# Fitting a minibinder to U6 snRNA phosphodiesterase

This site on U6 snRNA phosphodiesterase from Mycenaceae posed a mixed chemical problem. A binder had to cover an extended loop of leucines and proline, pair with arginines, and meet the hydrogen-bonding needs of a histidine-rich surface. All structures and binding effects described here were computed, and none were measured.

Target sequence: MKRDAVAASLVAYSDSESDVEKPSPEPPPPPAKKRKLPTLSNTLSGPKHIDDPSQHQGRTRSTPHVDGQWATHIYAHVLPDSTFVKLVQHIIDAARTVVPSLHSLVSPGQGEDGPSEQEPELHVSLSRPIFLRAEQREEFRNEVRKIAAGTSRFAASFARISSLTNDDNTRIFLVLEIGAGHPELSAFTNALTPLLQTIRQKEYYASPRFHASIGWALETTPTGSKISAFPETLLPMLNERYSARLSATSSMCDIAEVGVRIGKMVTLCPLQ

Starting binder sequence: SEEEERAELIQFLKDFTALVKKSGLPGSKIYQDQLRELIEETKKGGDLDEIFRKLYEVLDNFQEEVAYAMSHGYPSTQQ

Predicted complex (target, then binder):
């Protein structure tokens, strides 16, 4: 028979999905009078819950309507070398001595068993959260690919360790801020703006602070009380120890791809 | 019975709405609004097969946003 296995799609999208737990919503016998409710596992506590749409039993989702909203993100796709990854891991480990609750976004256990030469990646966000309708997805992806194809590759540096919070102040992120490469990233977000305006989505910030998130912690208790997860001494200590190594020429990273994630699908768009 | 199934579904939808609200994710309001609409459709005797299809779509979209947030974060203190 034919083999329509798209190896490129598997490599680009499904690498590192070996941990996919299958809380697959189990809607068993569709013509039966009794339907199955999905299980609300602890989806907020871990990244183990990644569904493949093909795993929904007896239920097809191949004909989606406008009822859904597809979370979409655009980012510069950074593949740091092993030396830079070790530097970032040292930063996270040092931060954890002061903030034991810090969750790593660059976990050695996550990417170490990747097939062959897959290395951990960093993302530099180029968009706010975007929510597409099902029918907008293909054109949006193609337009971002066109913008990327018209953009020259460049080198970037992660010059400073800082923190950012989310909109509702429930999480704080440990981040590496971009130094060199900022004008190039700004130009890309400016090029995205007309596309975003056409679909009535928020454009990126006017005075952006481009960064890669490397860790996060909660700033609320389980009961909802506000806490401060990062002591005032954290960032000064980290910058004193690591800023010179981050700023070294050997720590610069090439930006050669932009990623577009729409739901589960990731498309890597090469720069020129 | 269908009445029991609807009652279970309504309770599930309320629990799911609370979970989505607790998540604090950027899409949280969208999913909450969709789930509240499904509660009303269920109360009005709407087609359960269609309501379940929509429920699974909301669940899939929520789970994808959770997965992304756990991998990349949603920092928003930029200007």

The 79-residue binder began as three helices and a tail. Its first helix lay against target Leu37, Pro38 and Leu40, its third ran toward target His73 and His123, and its tail reached target Leu164 and Tyr205. Each variant was made from, and compared with, the best binder so far, called the reference.

## 1. E8D+Q79T

Binder Glu8 grazed target Leu37, while the binder's terminal Gln79 brushed the target loop from Tyr205 to Pro208. After E8D+Q79T, the binder was predicted to hold the target about as tightly as the reference did.

Both shorter side chains remained marginal, with binder Asp8 near target Leu37 and Thr79 near target Tyr205, so probably little was at stake. Neither mutation was kept.

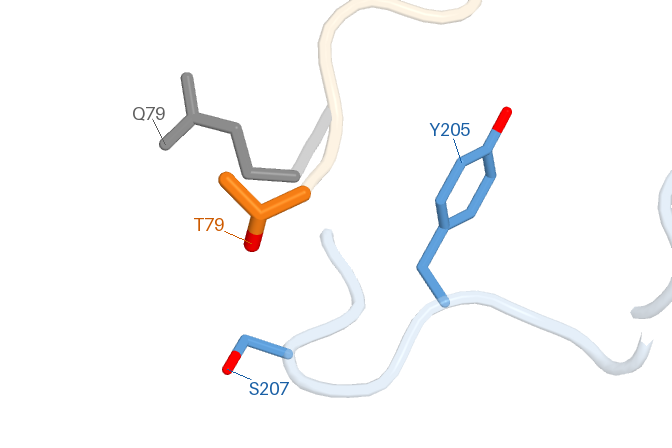
Q79T, with the old side chain gray, the new one orange, and target Tyr205 and Ser207 blue. Dashes in these pictures mark polar contacts in a single prediction; the description keeps to bonds found in a majority of the models.

## 2. E8Y

Binder Glu8, at the edge of target Leu37, became tyrosine. Following E8Y, the modelled complex was more stable, and this variant became the reference.

The ring itself still only skimmed target Leu37. However, the pose shifted, bringing binder Tyr31 against target Gln69, while binder Glu57 hydrogen-bonded to that glutamine and met target Trp70. The benefit may therefore have been indirect.

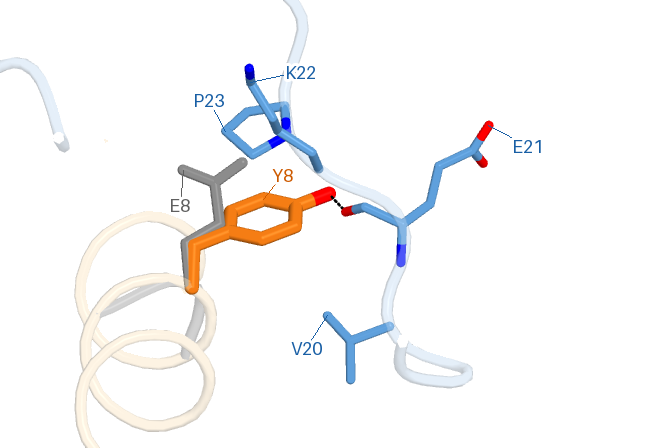
E8Y, with the old binder laid onto the new pose and target Val20 through Pro23 drawn.

## 3. E57N+Y68W

In the binder's third helix, Glu57 engaged target Gln69 and Trp70, and Tyr68 rested on target His73. Given E57N+Y68W, predicted binding dropped, and the reference stood.

Binder Asn57 only brushed target Asp67 and Gly68. The bulkier Trp68 lay against target Tyr75, His123, Arg261 and Val266, while packing on target Gln69 and Phe131 was lost elsewhere. Either shortening one side chain or accommodating the other could have been responsible.

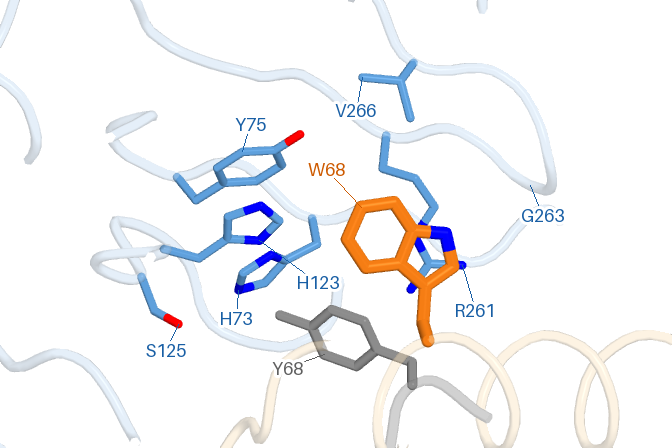
Y68W among target His73, Tyr75, His123, Arg261 and Val266.

## 4. H72Y+T77E

Binder His72 packed against and hydrogen-bonded to target His123, and Thr77 in the tail touched target Tyr205 and Arg209. After H72Y+T77E, the binder was expected to grip more tightly than the reference, and both mutations were carried forward.

Binder Tyr72 preserved the histidine's contacts and added a hydrogen bond to target Glu121. Binder Glu77 hydrogen-bonded to target Tyr204, His211 and the Arg209 backbone. Longer polar side chains plausibly reached more partners, although their contributions were not separated.

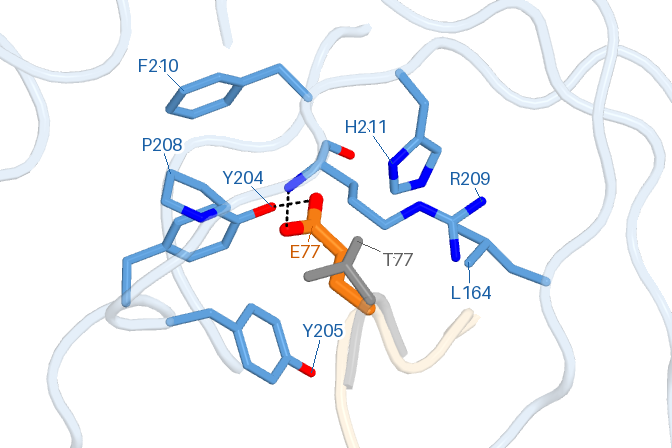
T77E with target Tyr204, Tyr205, Arg209 and His211.

## 5. K22F

Lys22, in the binder's first helix, had no lasting contact with the target. Following K22F, the computed complex was far less stable, and the mutation was discarded.

Binder Phe22 scarcely reached target Lys48, and in the shifted pose binder Tyr68 gained hydrogen bonds to target His73 and His123. These contacts did not explain the large loss. One possibility was that a hydrophobic ring poorly replaced a solvated charge.

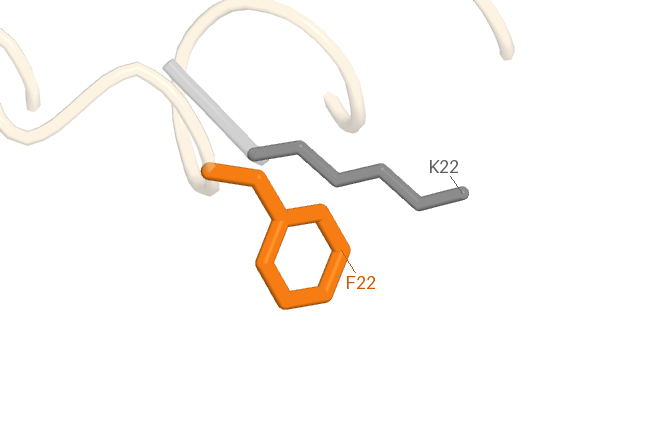
K22F, with no target residue close enough to draw.

## 6. V66A+S71K

On the binder's third helix, Val66 lightly touched target Thr43, and Ser71 grazed target Leu105. With V66A+S71K, predicted binding rose, and the pair entered the reference.

Binder Ala66 made only faint contact with target Ala7 and Leu10, as did Lys71 with target Leu105 and Glu121. The backbone of binder Ala69 gained a hydrogen bond to target Arg171. The smaller alanine may have let the helix settle, or the lysine may have complemented the nearby glutamate.

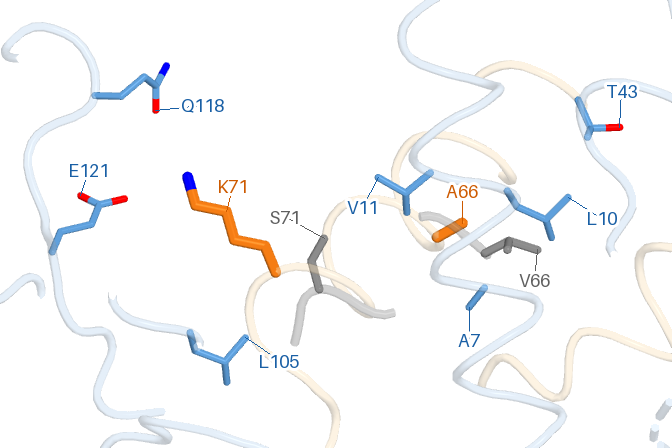
V66A and S71K with target Ala7, Leu10, Thr43, Leu105 and Glu121.

## 7. Y8E+Y56E

Binder Tyr8 skimmed target Leu37, while binder Tyr56 lay on target Pro38 and hydrogen-bonded to the backbone of target Lys36. After Y8E+Y56E, the modelled binder held on more loosely than the reference, which was retained.

Binder Glu8 stayed peripheral, and Glu56 found no steady partner. Losing the tyrosine contacts at position 56 could have mattered, but the variant also undid the favorable E8Y mutation.

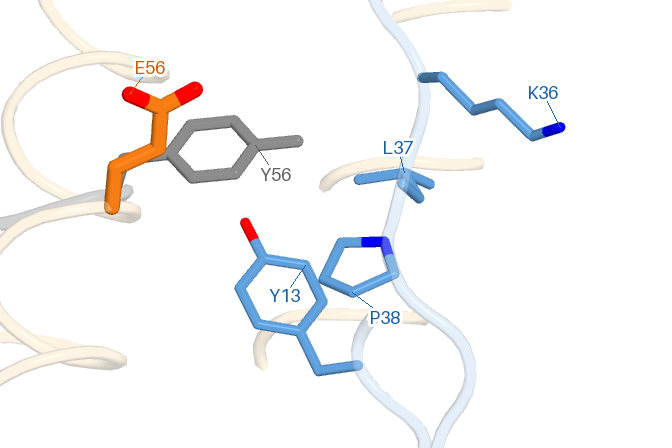
Y56E beside target Tyr13, Lys36, Leu37 and Pro38.

## 8. Y68F+M70A

Binder Tyr68 sat against target His73 and Arg261, and binder Met70 touched target Ala8. Following Y68F+M70A, the complex was predicted to be about equally stable, so neither mutation was adopted.

Binder Phe68 kept the same packing, suggesting that the ring mattered more than its hydroxyl. The backbone of binder Ala70 hydrogen-bonded to target Arg171, while binder Tyr72 lost its bond to target Glu121, perhaps an even trade.

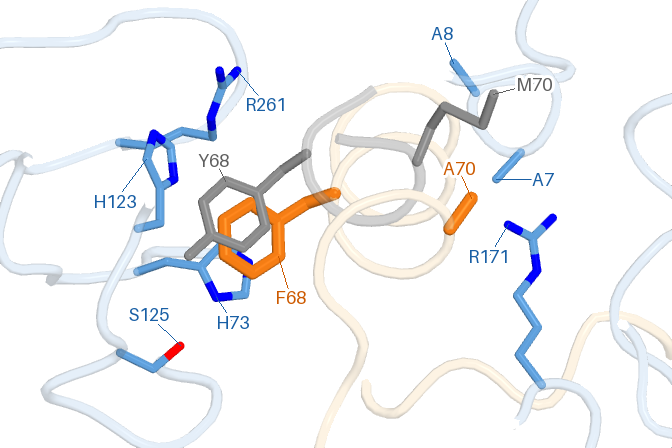
Y68F and M70A with target Ala8, His73, Arg171 and Arg261.

## 9. Y56R

Binder Tyr56, which contacted target Pro38 and the Lys36 backbone, became arginine. Given Y56R, computed binding stayed about level, and the reference was unchanged.

Binder Arg56 gave up the proline packing but still hydrogen-bonded to the backbone of target Lys36. Arginine, like tyrosine and unlike glutamate, can donate to a backbone carbonyl, which may explain why it was tolerated.

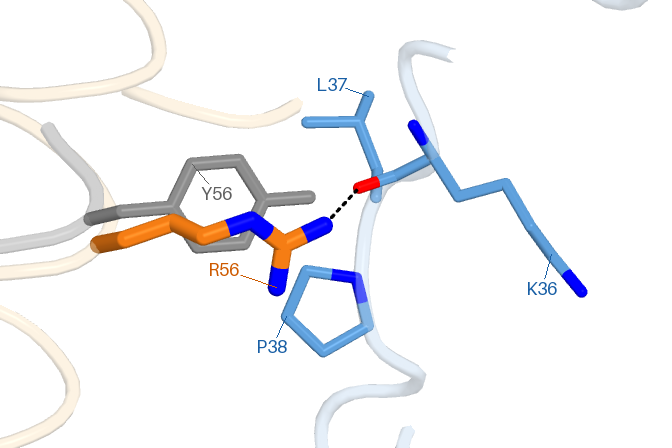
Y56R beside target Lys36, Leu37 and Pro38.

## 10. Y56R+Q78N

The same replacement of binder Tyr56, beside target Lys36 and Pro38, was paired with shortening binder Gln78, which rested on target Tyr205. After Y56R+Q78N, the binder's predicted hold was tighter than the reference's, and both mutations were kept.

Binder Arg56 now hydrogen-bonded to the backbone of target Asp15, and Asn78 stayed on target Tyr205. Binder Tyr8 settled onto target Leu37 and binder Met70 onto target Pro47, although hydrogen bonds to target Glu121 and His73 were lost. Since Y56R alone had been neutral, Q78N appeared to tip the balance, possibly by shifting the pose together with the arginine.

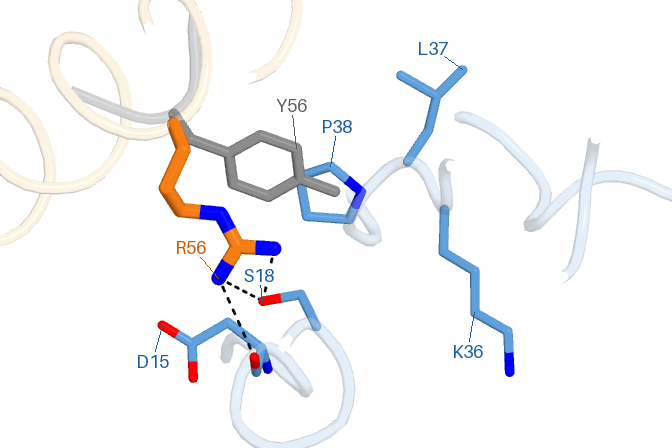
Y56R with target Asp15, Ser18, Lys36 and Pro38.

## 11. L9A+N78Y

Binder Leu9 made glancing contact with target Leu37, and binder Asn78 lay on target Tyr205. Following L9A+N78Y, the modelled complex was about as stable as before, and the variant was set aside.

Binder Ala9 had no persistent contact, while Tyr78 kept the asparagine's partner. Contacts with target Leu37 and Glu121 formed elsewhere, and packing on target Pro47 disappeared. These changes may have offset one another.

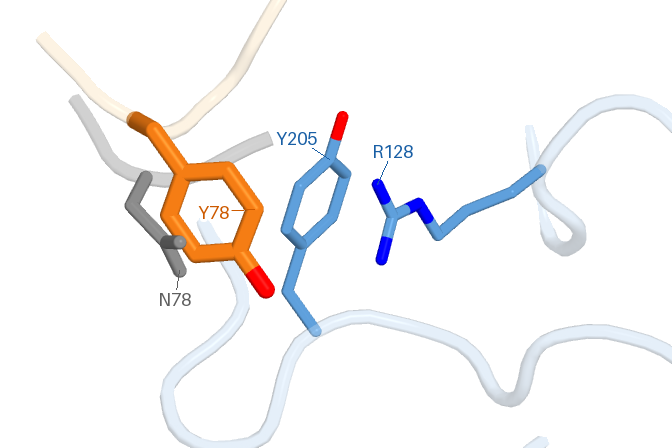
N78Y near target Arg128 and Tyr205.

## 12. Q63R

Gln63, on the binder's third helix, brushed target Tyr13 and Asp15. With Q63R, predicted binding remained roughly level, and glutamine was retained.

Binder Arg63 only grazed target Ser14, while binder Leu19 gained packing on target Leu44. No salt bridge formed with target Asp15, so the added charge probably had little to contribute.

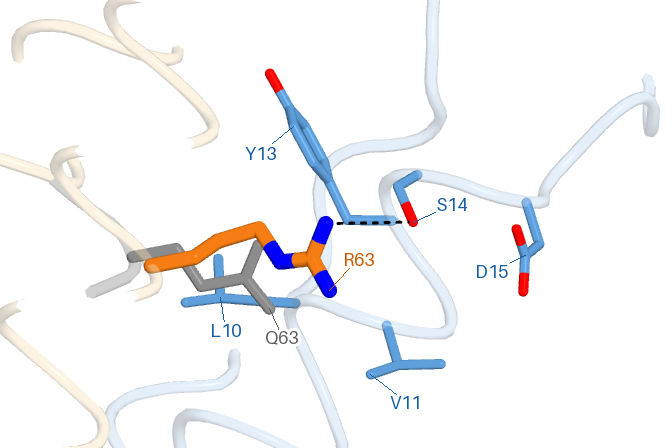
Q63R near target Tyr13, Ser14 and Asp15.

## 13. E5W+K29Y

Binder Glu5 formed a salt bridge with target Arg35, whereas Lys29, in the binder's second helix, had no regular partner. After E5W+K29Y, the binder was expected to hold more loosely than the reference, and both mutations were dropped.

Binder Trp5 lay on target Leu37. Binder Tyr29 packed against target His56 and Arg59 and hydrogen-bonded to target Arg59 and Asp67. The salt bridge to target Arg261 passed from binder Glu64 to Glu65, and binder Asn61 lost its bond to the target Gln69 backbone. The new contacts apparently did not repay this rearrangement or the missing charge pair at position 5.

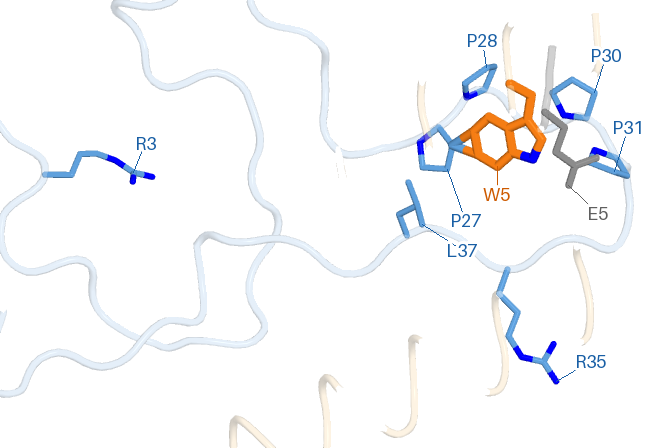
E5W with target Pro30, Pro31, Arg35 and Leu37.

## 14. F16L+E77S

Binder Phe16 covered target Leu40, and binder Glu77 met target Tyr205 through packing and a backbone hydrogen bond. Following F16L+E77S, the computed complex was less stable, and the reference stood.

Binder Leu16 no longer made steady contact, and packing on target Leu37, Pro47 and Trp216 was lost elsewhere. Binder Ser77 still touched target Tyr205 and hydrogen-bonded to target Tyr204 and the Arg209 backbone. Reduced hydrophobic coverage was a plausible cause, though neither mutation was tested alone.

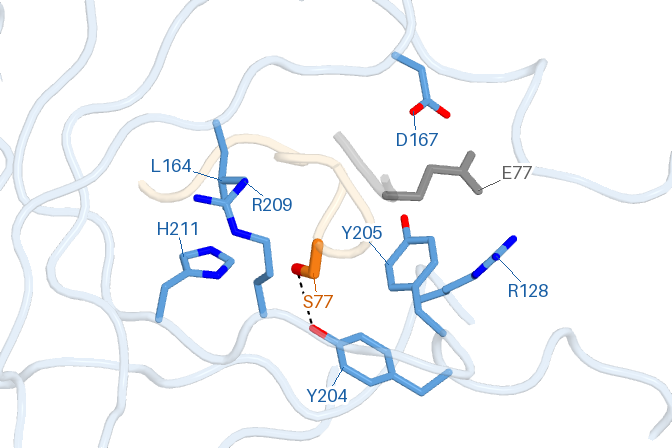
E77S with target Tyr204, Tyr205, Arg209 and His211.

## The resulting design

The best design was variant 10, carrying E8Y+Y56R+V66A+S71K+H72Y+T77E+Q78N. It was predicted to bind far better than the starting binder, with a confidently modelled interface.

Final binder sequence: SEEEERAYLIQFLKDFTALVKKSGLPGSKIYQDQLRELIEETKKGGDLDEIFRKLREVLDNFQEEAAYAMKYGYPSENQ

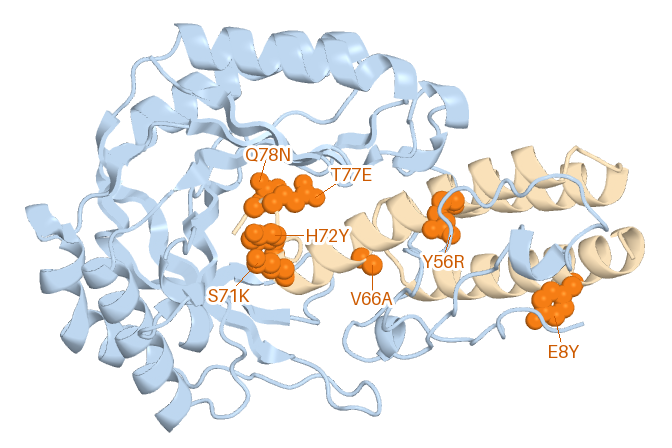
The final complex, with the target pale blue, the binder pale orange and side chains that differ from the start as orange spheres.

## What the predictions favored

The favored binders covered target Leu37, Pro38, Leu40 and Leu44 with large hydrophobic side chains: Tyr8, Phe12, Phe16, Leu19, Leu59 and Phe62. Binder Glu5 and Asp49 paired with target Arg35, and binder Glu64 with target Arg261, while binder Glu57 and Asn61 engaged the patch at target Gln69 and Trp70. Many of these positions were never mutated, so their roles were inferred from contacts alone.

In the binder's third helix, the predictions favored a long hydrogen-bond donor at 56, tyrosine or phenylalanine at 68 against target His73, and Ala66 together with Lys71. They also favored binder Tyr72 against target His123 together with Glu77 near target Tyr205, and binder Asn78 alongside Arg56.

The clearest thing to avoid was phenylalanine in place of binder Lys22. Paired mutations also argued, less directly, against losing the acid at binder position 5, shortening 16, 57 or 77, placing an acid at 56 or tyrosine at 29, and enlarging 68 to tryptophan.